User: A protein surface rich in long, charged side chains is already well served by water. How can a binder offer it something better? The target is polyphosphate glucokinase, and the binder is a helical miniprotein of 67 residues.

Target sequence: MQIFGVDIGGSGIKGAPVDLDRGELAQERHKVLTPHPATPEGVAGCVAEVIGAFSWKGPVGVTFPGVVTGGVTRSAANVDKAWVGTDAAALLSRELDGLPVAVLNDADAAGVAEMTYGAGRGRGGTVILLTLGTGIGSALFTDGQLVPNSELGHLELKGHDAETRASVKAKEDGELTWERWAHRLQKYLAHVEMLFSPDLFILGGGVSRKPEKFLPLIQGIRAEIVPAKLQNDAGIVGAAMAARDLARRAG

Starting binder: SEVKEFYDYILKKYPGKGRKIFDAFAKFLFKTGRQEIMEELLDAGEDSEDDEDFAEIAKEYYEKAIA

Backbone model:
């Protein structure tokens, strides 16, 4: 069974049909540059371009870098502020000539993909996926069930949004060694653990492809910590899963 | 001691470069199994911004490591 997934990122908008029986892209993804400013209309046009490259006519799932409830975007930290209050599902469906569209938070999409096909497969209890990149995205699960739209990167540590200290962007901007960055990440994980008592942290983002560089440096965390398995594909796979779920409810 | 030899080496390698001395010493502490001291060093330097502060903190924790 194939469903189309689209991942809206800061630098690129990428998509492909997904084989949901295997949890893998069915074809190589197609990427276009994210417009700047990333307006609802500009982004919708880019999403249509990506889907059009495959002549896709079925349901589509789309990630959004912010909070999404009922298909409506509620936050716009890293995209144009016109997104706040936009009915993204309706906008994108109109741009796609009426195709059914599911929209969800980008970290949530990565999380559901990891829980089904990846590092979280078969895990009950409390699981938190953290995507480490420009910021810190989060997806929270209780017994495999998503608690949608968590924003744990915006927890306050020492008077700052935690992601401004512990993200990969923070490491790059501060030219931090692995030791110094892992120390900040360790303090962040300890704070999240104090609040949520997770059984498992799944760490995503590009940095998680080299876990040996930083995981040995992290101490004092009770939860198991593992790297994400689906990596760059997680958002696309998770978006497709959301579109499948929408189609099932409609039928 | 291996700590003293390494610290003398990085002082000569990075004259006046307190941040580089701090970062090199932290890496050494990890590689040599002194992770508790490394964590204390990293805590002490968390809010530091200039070479003088980093150098002063690195010296403090060097002295702790050789004690």
């Amino acid at each position: 069974m194939q469903i189309f997934g689209v991942d809206i990122g800061g630098s690129g908008i990428k998509g492909a049909p997904v084989d949901l029986d295997r949890g893998e892209l069915a074809q190589e993804r197609h990427k276009v540059l994210t417009p700047h400013p990333a307006t609802p209309e500009g982004v919708a046009g880019c999403v249509a371009e990506v889907i059009g490259a495959f002549s896709w006519k079925g349901p589509v799932g789309v990630t959004f870098p912010g909070v999404v409830t009922g298909g409506v975007t509620r936050s716009a930290a890293n995209v144009d502020k016109a997104w706040v209050g936009t009915d993204a599902a309706a906008l994108l469906s109109r741009e796609l000539d009426g195709l059914p569209v599911a929209v969800l938070n980008d970290a949530d999409a990565a999380g559901v993909a990891e829980m089904t096909y990846g590092a979280g497969r078969g895990r009950g209890g409390t699981v938190i996926l953290l995507t480490l990149g420009t910021g810190i995205g989060s997806a929270l699960f209780t017994d495999g069930q998503l608690v949608p739209n968590s924003e744990l990167g915006h927890l306050e540590l020492k008077g700052h949004d935690a992601e401004t200290r512990a993200s990969v962007k923070a490491k790059e901007d501060g030219e931090l060694t692995w030791e110094r960055w892992a120390h900040r990440l360790q303090k962040y994980l300890a704070h999240v653990e104090m609040l949520f008592s997770p059984d498992l942290f799944i760490l995503g983002g590009g940095v998680s492809r080299k876990p040996e560089k930083f995981l040995p440096l992290i101490q004092g965390i009770r939860a198991e910590i593992v790297p994400a398995k689906l990596q760059n594909d997680a958002g696309i796979v998770g978006a497709a899963m959301a579109a499948r779920d929408l189609a099932r409810r409609a039928g | 001691s291996e700590v003293k030899e390494f610290y003398d080496y990085i002082l000569k390698k990075y004259p006046g470069k307190g941040r580089k001395i701090f970062d090199a010493f932290a890496k050494f502490l990890f590689k040599t199994g002194r992770q508790e001291i490394m964590e204390e060093l990293l805590d002490a330097g968390e809010d530091s911004e200039d070479d003088e502060d980093f150098a002063e903190i690195a010296k403090e924790y060097y002295e702790k490591a050789i004690a």

Model: It has to repay the loss of that water with groups of suitable charge, shape and reach. Every structure and outcome here comes from a computational prediction, not a measurement, and real binding may differ. The starting binder, which the prediction cannot place reliably on the target, is the first working design, and each new design is compared with the working design of the moment.

User: What does Phe30→Ile + Leu42→Trp do to the binder?

Model: The pair is predicted to be harmful. It trades an aromatic ring in helix 2 for a smaller branched side chain and puts a bulky indole in helix 3. The binder has no dependable placement before or after, so contacts cannot explain the result. The starting sequence stays.

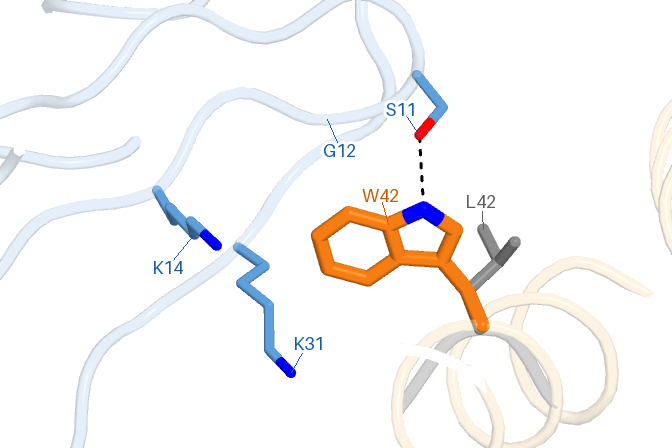
Leu42→Trp, with the old binder laid onto the new pose, the old side chain in gray, the new one in orange, and target Ser11, Gly12, Lys14 and Lys31 in blue. Each close-up shows one of several predicted models, with close polar atoms joined by dashes; the text follows the consensus of the predictions, so the two can differ.

User: What about Glu46→Asp?

Model: This design is superior by the score and becomes the working design. The binder now has a credible placement, in which Asp46, in a loop, forms salt bridges with target Arg165 and Arg184. Both side chains are acidic, but aspartate is one methylene shorter, so the gain probably comes from where, or how firmly, the charge is held.

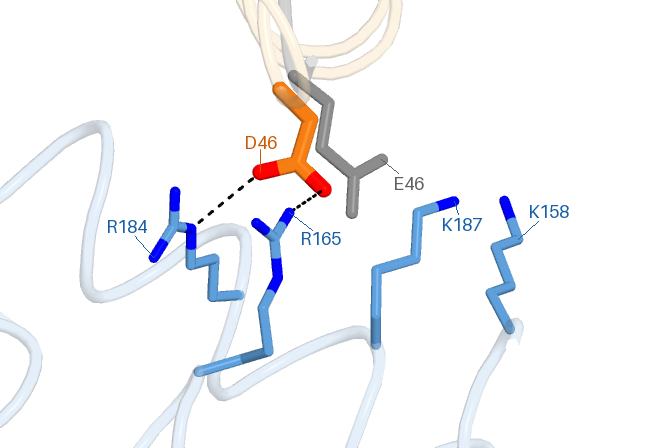
Glu46→Asp with target Lys158, Arg165, Arg184 and Lys187.

User: And Lys27→Ile + Asp47→Gln?

Model: Together they are predicted to be very harmful, and both are dropped. In the working design, Lys27 of helix 2 lies against target Glu179 and pairs with its charge, while Asp47 in the loop pairs with target Arg165. With both charges gone, the placement becomes uncertain. Losing the salt bridges is a likely cause, though neither substitution can be blamed separately.

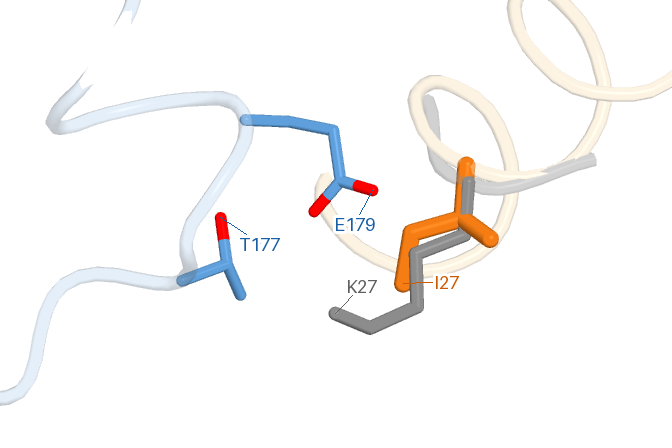
Lys27→Ile with target Thr177 and Glu179.

User: How does Lys27→Tyr + Asp46→Tyr fare?

Model: By the score it is far inferior, so the working design stands. Tyrosine can donate a hydrogen bond, but it cannot reproduce the ion pairs of Lys27 with target Glu179 or of Asp46 with target Arg165 and Arg184. No reliable complex emerges, and either loss, or the added bulk, could be responsible.

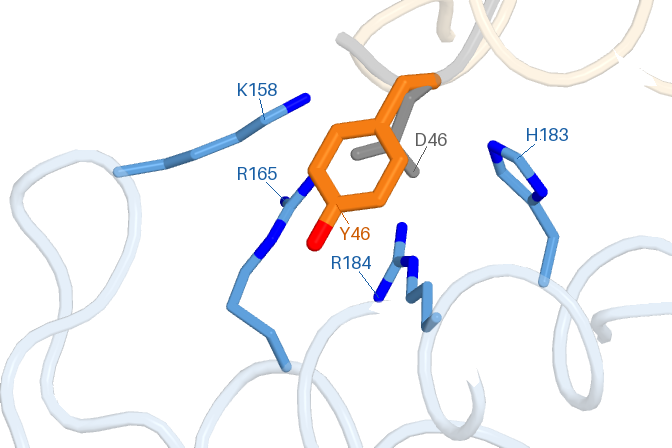
Asp46→Tyr with target Lys158, Arg165, His183 and Arg184.

User: What happens with Gly45→Ser?

Model: It is predicted to be very harmful and is not kept. Gly45, in helix 3, only grazes target Arg180, yet with serine the binder has no clear placement. So faint a contact explains little. There may be no room for a side chain, or the nearby loop may need backbone angles that glycine adopts more easily.

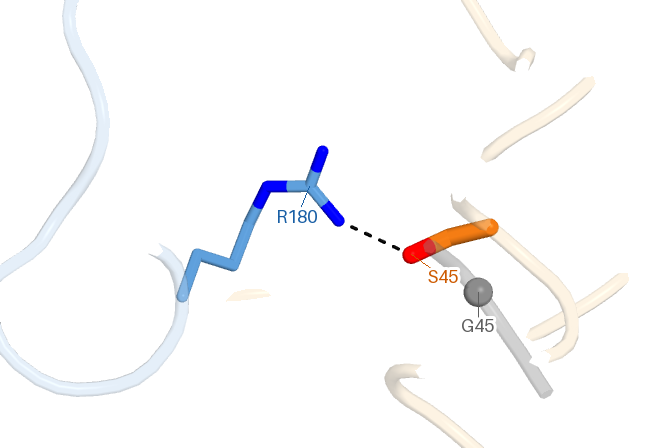
Gly45→Ser with target Arg180.

User: And Ala26→Leu?

Model: That design is far inferior by the score, and alanine stays. Ala26 in helix 2 makes no consistent contact with the target, so no lost interaction accounts for the uncertain placement with leucine. Perhaps the larger side chain crowds its neighbors at the interface or disturbs the binder's own packing.

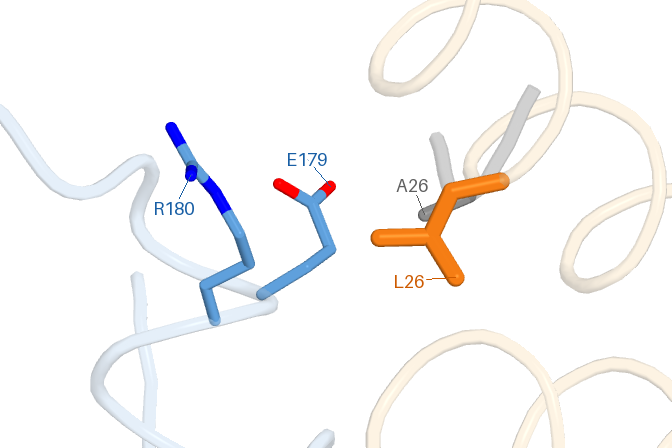
Ala26→Leu with target Glu179 and Arg180.

User: What comes of Glu39→Asp + Gly45→Tyr?

Model: The combination is predicted to be very harmful and is set aside. Glu39 in helix 3 hydrogen-bonds to target His183 and Gln186, and Gly45 just brushes target Arg180, whereas the new design has no trustworthy placement. Aspartate may fall short of those partners, or tyrosine may not fit where even serine is disfavored. The two effects cannot be separated here.

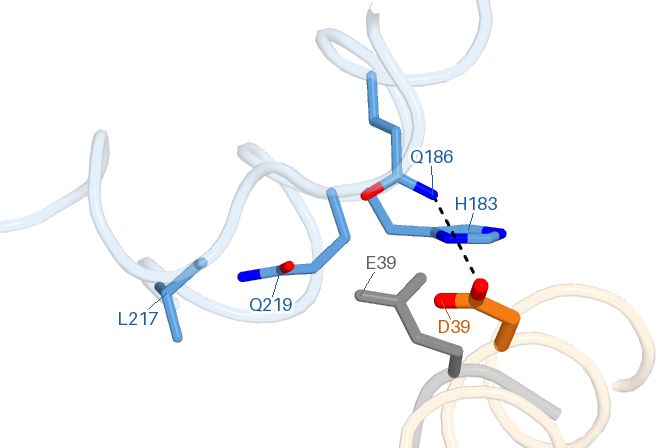
Glu39→Asp with target His183, Gln186, Leu217 and Gln219.

User: What does Phe30→Arg do?

Model: It leaves the design far inferior by the score, so Phe30 remains. The ring rests against target Pro216 and Leu217, a nonpolar patch amid the charges, and with arginine the prediction no longer settles on a complex. A charged group is costly to remove from water and presumably makes a poor cover for that patch.

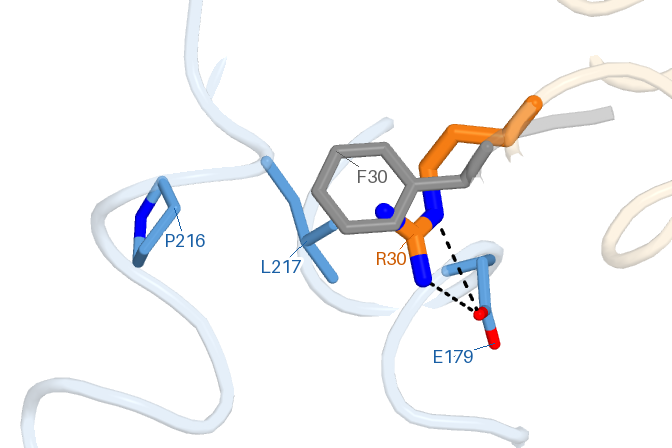
Phe30→Arg with target Glu179, Pro216 and Leu217.

User: And Lys13→Val?

Model: This substitution is predicted to be harmful and is not carried forward. Neither residue at this helix 1 position keeps contact with the target. Binder Gln35 gains a hydrogen bond to target Gln219, which does not explain a decline. Valine's weaker preference for helices is one possible reason.

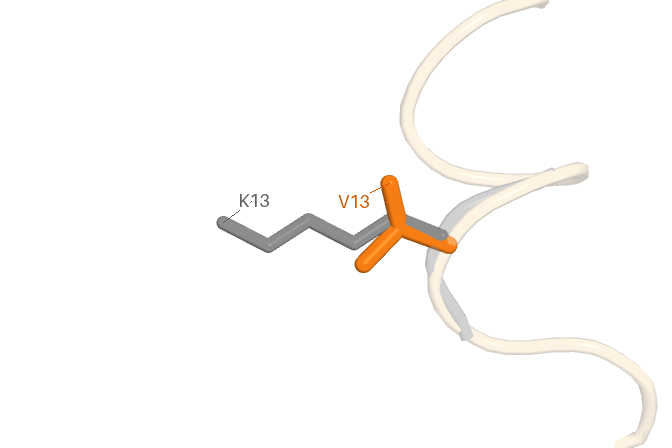
Lys13→Val, with no target residue near enough to be drawn.

User: How about Leu42→Thr?

Model: The result is far inferior by the score, and leucine is retained. From helix 3, Leu42 nestles against target Glu179, Arg180 and His183, a reminder that polar and charged residues also offer carbon surface for packing. Threonine is shorter, more polar and less suited to a helix, any of which may explain why the placement becomes unreliable.

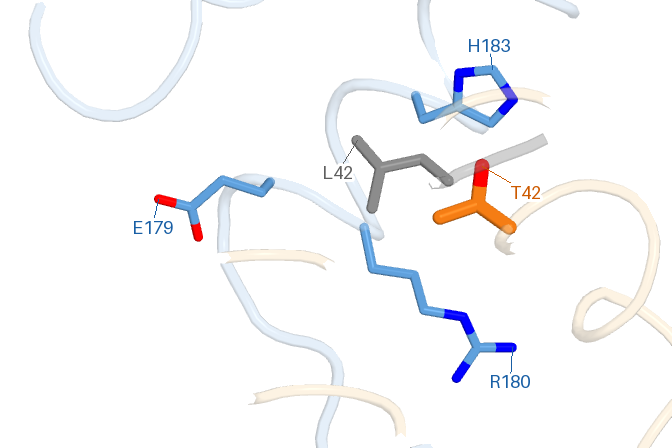
Leu42→Thr with target Glu179, Arg180 and His183.

User: What about Asp43→Glu + Ser48→Ile?

Model: The pair is predicted to be helpful, and both enter the working design. Glu43 in helix 3 keeps the salt bridge that aspartate makes with target Lys187 and adds a hydrogen bond to target His183. Binder Asp46 also gains a bridge to that lysine. Loop position 48 only skims target Arg180, as either serine or isoleucine. Glutamate's longer reach is a plausible explanation, but it is not isolated.

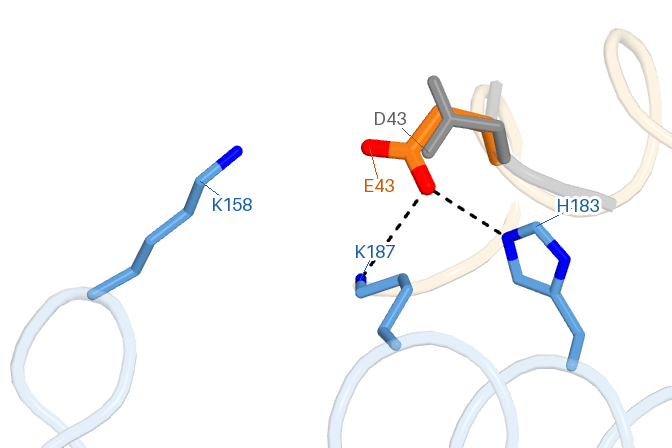
Asp43→Glu with target Lys158, His183 and Lys187.

User: On that background, what does Phe30→Arg + Gly45→Ser do?

Model: It is predicted to be very harmful, and neither substitution is kept. The arrangement with Phe30 on target Pro216 and Leu217, and Gly45 at the edge of target Arg180, gives way to an uncertain placement. That agrees with the earlier effect of each substitution alone.

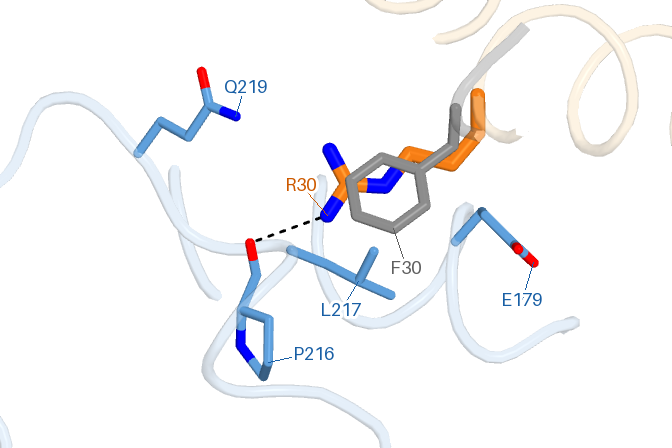
Phe30→Arg with target Glu179, Pro216, Leu217 and Gln219.

User: And Phe54→Ile + Glu56→Lys?

Model: Superior by the score, this becomes the working design. Both positions are in helix 4. Phe54 leans on target Arg180, while Ile54 has no lasting target contact, nor does either residue at 56. Elsewhere, binder Met38 gains packing against target Leu217, binder Phe22 loses its contact with target Arg180, and binder Arg19 loses hydrogen bonds to the backbone of target Gly174 and Glu175. These contacts do not readily explain the improvement or show which substitution matters.

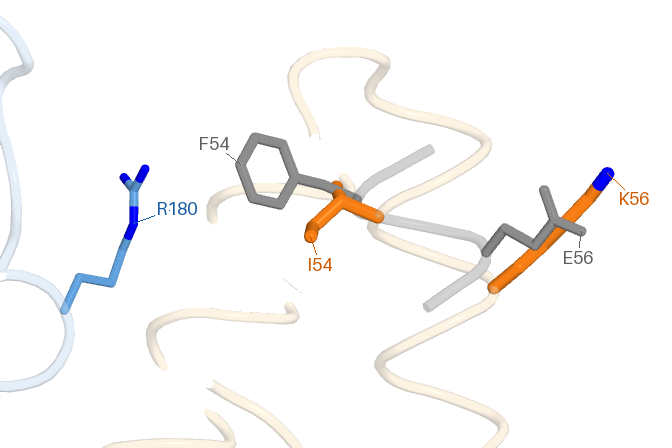
Phe54→Ile + Glu56→Lys with target Arg180.

User: What happens with Arg19→Asn?

Model: It is predicted to be helpful and is carried forward. Arg19 in helix 2 holds a positive charge close to target Arg180, whereas neutral Asn19 hydrogen-bonds to it. Binder Phe22 returns to that arginine and binder Asp23 forms a salt bridge with it, although Met38 loses its contact with target Leu217. Relieving the repulsion probably lets helix 2 gather around the target's arginine.

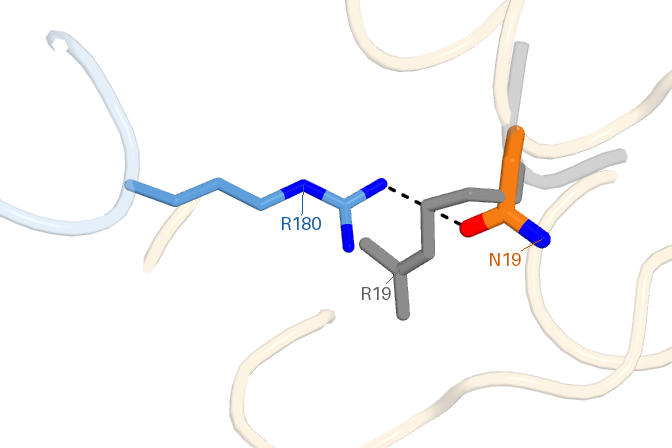
Arg19→Asn with target Arg180.

User: How does Phe30→Arg behave in this working design?

Model: The design is inferior by the score, so phenylalanine stays. This time the complex is still well defined. Arg30 touches target Leu217 but not Pro216, and it lies against target Glu179 and forms a salt bridge with it. Meanwhile, binder Lys27 loses its own bridge to that glutamate, binder Leu42 stops packing against it, and binder Gln35 loses its packing with target Gln219. The new ion pair seems to displace existing interactions instead of adding to them.

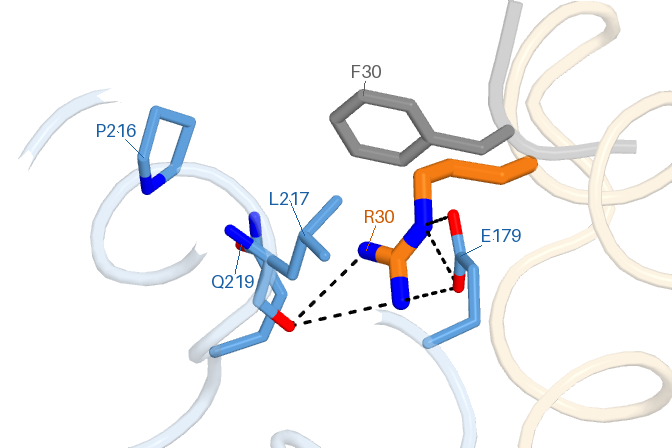
Phe30→Arg with target Glu179, Pro216, Leu217 and Gln219.

User: And Met38→Tyr?

Model: Tyrosine is predicted to be helpful and joins the working design. Met38 in helix 3 has no persistent target contact at this stage, while Tyr38 lies against target Glu179. Binder Phe30 loses touch with target Pro216. The broad, rigid ring may provide a better packing surface than flexible methionine, enough to outweigh that loss.

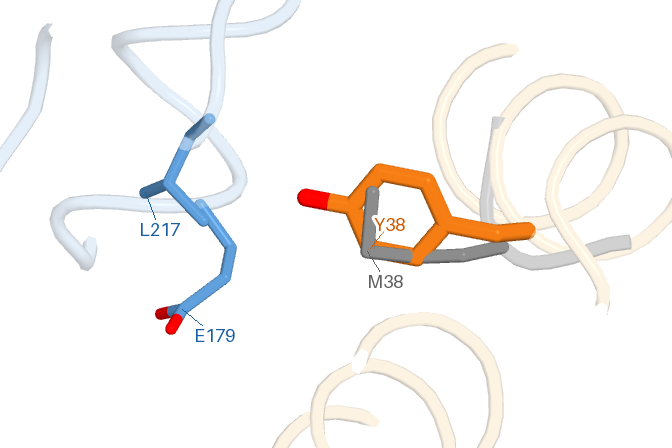
Met38→Tyr with target Glu179 and Leu217.

User: What does Asn19→Trp do?

Model: By the score this design is far inferior, and Asn19 is retained. Tryptophan rests against target Arg180 in place of asparagine's hydrogen bond, and binder Asp23 loses its salt bridge to the same residue. Taken with the result for arginine, this suggests that position 19 suits a small, neutral, polar side chain that lets Asp23 reach its partner.

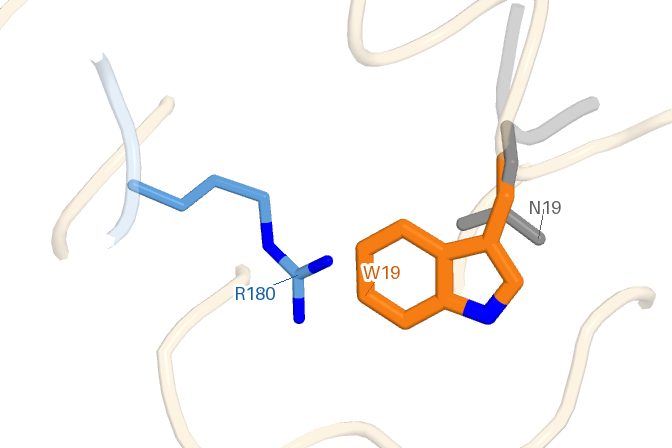
Asn19→Trp with target Arg180.

User: What about Glu43→Trp + Asp47→Gln?

Model: The pair is predicted to be very harmful and is discarded. In the working design, Glu43 now pairs with target Lys158 and hydrogen-bonds to target His183, while Asp47 bridges target Arg165 and Arg184. Without these acids the binder cannot be placed with confidence. Lost charge complementarity is a likely reason, though Asp47→Gln never appears alone and its share is unknown.

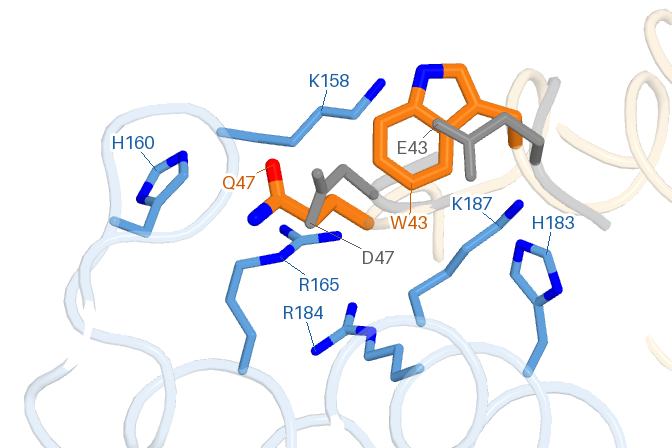
Glu43→Trp + Asp47→Gln with target Lys158, His160, Arg165, His183, Arg184 and Lys187.

User: Which design is best overall?

Model: It is the one carrying Arg19→Asn + Met38→Tyr + Asp43→Glu + Glu46→Asp + Ser48→Ile + Phe54→Ile + Glu56→Lys. It is far superior to the start by the score, and its interface is predicted with confidence.

Final binder: SEVKEFYDYILKKYPGKGNKIFDAFAKFLFKTGRQEIYEELLEAGDDIEDDEDIAKIAKEYYEKAIA

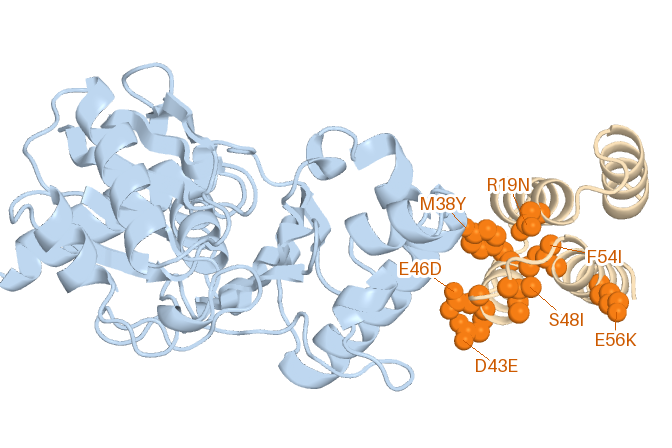
The whole final complex, with the target in pale blue, the binder in pale orange, and side chains that differ from the start as orange spheres.

User: So what does this target want from a binder?

Model: The predictions favor a cluster of acids facing its basic residues. Binder Glu43, Asp46 and Asp47 together engage target Lys158, Arg165 and Arg184. Length appears to matter along with charge, since aspartate is preferred to glutamate at 46.

Around target Arg180, they favor a small hydrogen-bonding residue at binder position 19, accompanied by the ring of Phe22 and the acid of Asp23. Further packing comes from binder Leu42 against target Glu179, Arg180 and His183, from binder Tyr38 and Lys27 against that glutamate, and from binder Phe30 against target Leu217. The binder's polar Glu39 and Gln35 meet target Gln186 and Gln219, respectively.

The predictions also favor keeping binder Ala26 and Gly45 small, although they hardly contact the target. They disfavor arginine or tryptophan at 19, threonine at 42, valine at 13, and arginine at 30 even when it makes a salt bridge. Removing the charges at 27, 43, 46 or 47 also looks unfavorable, though that evidence comes only from paired substitutions.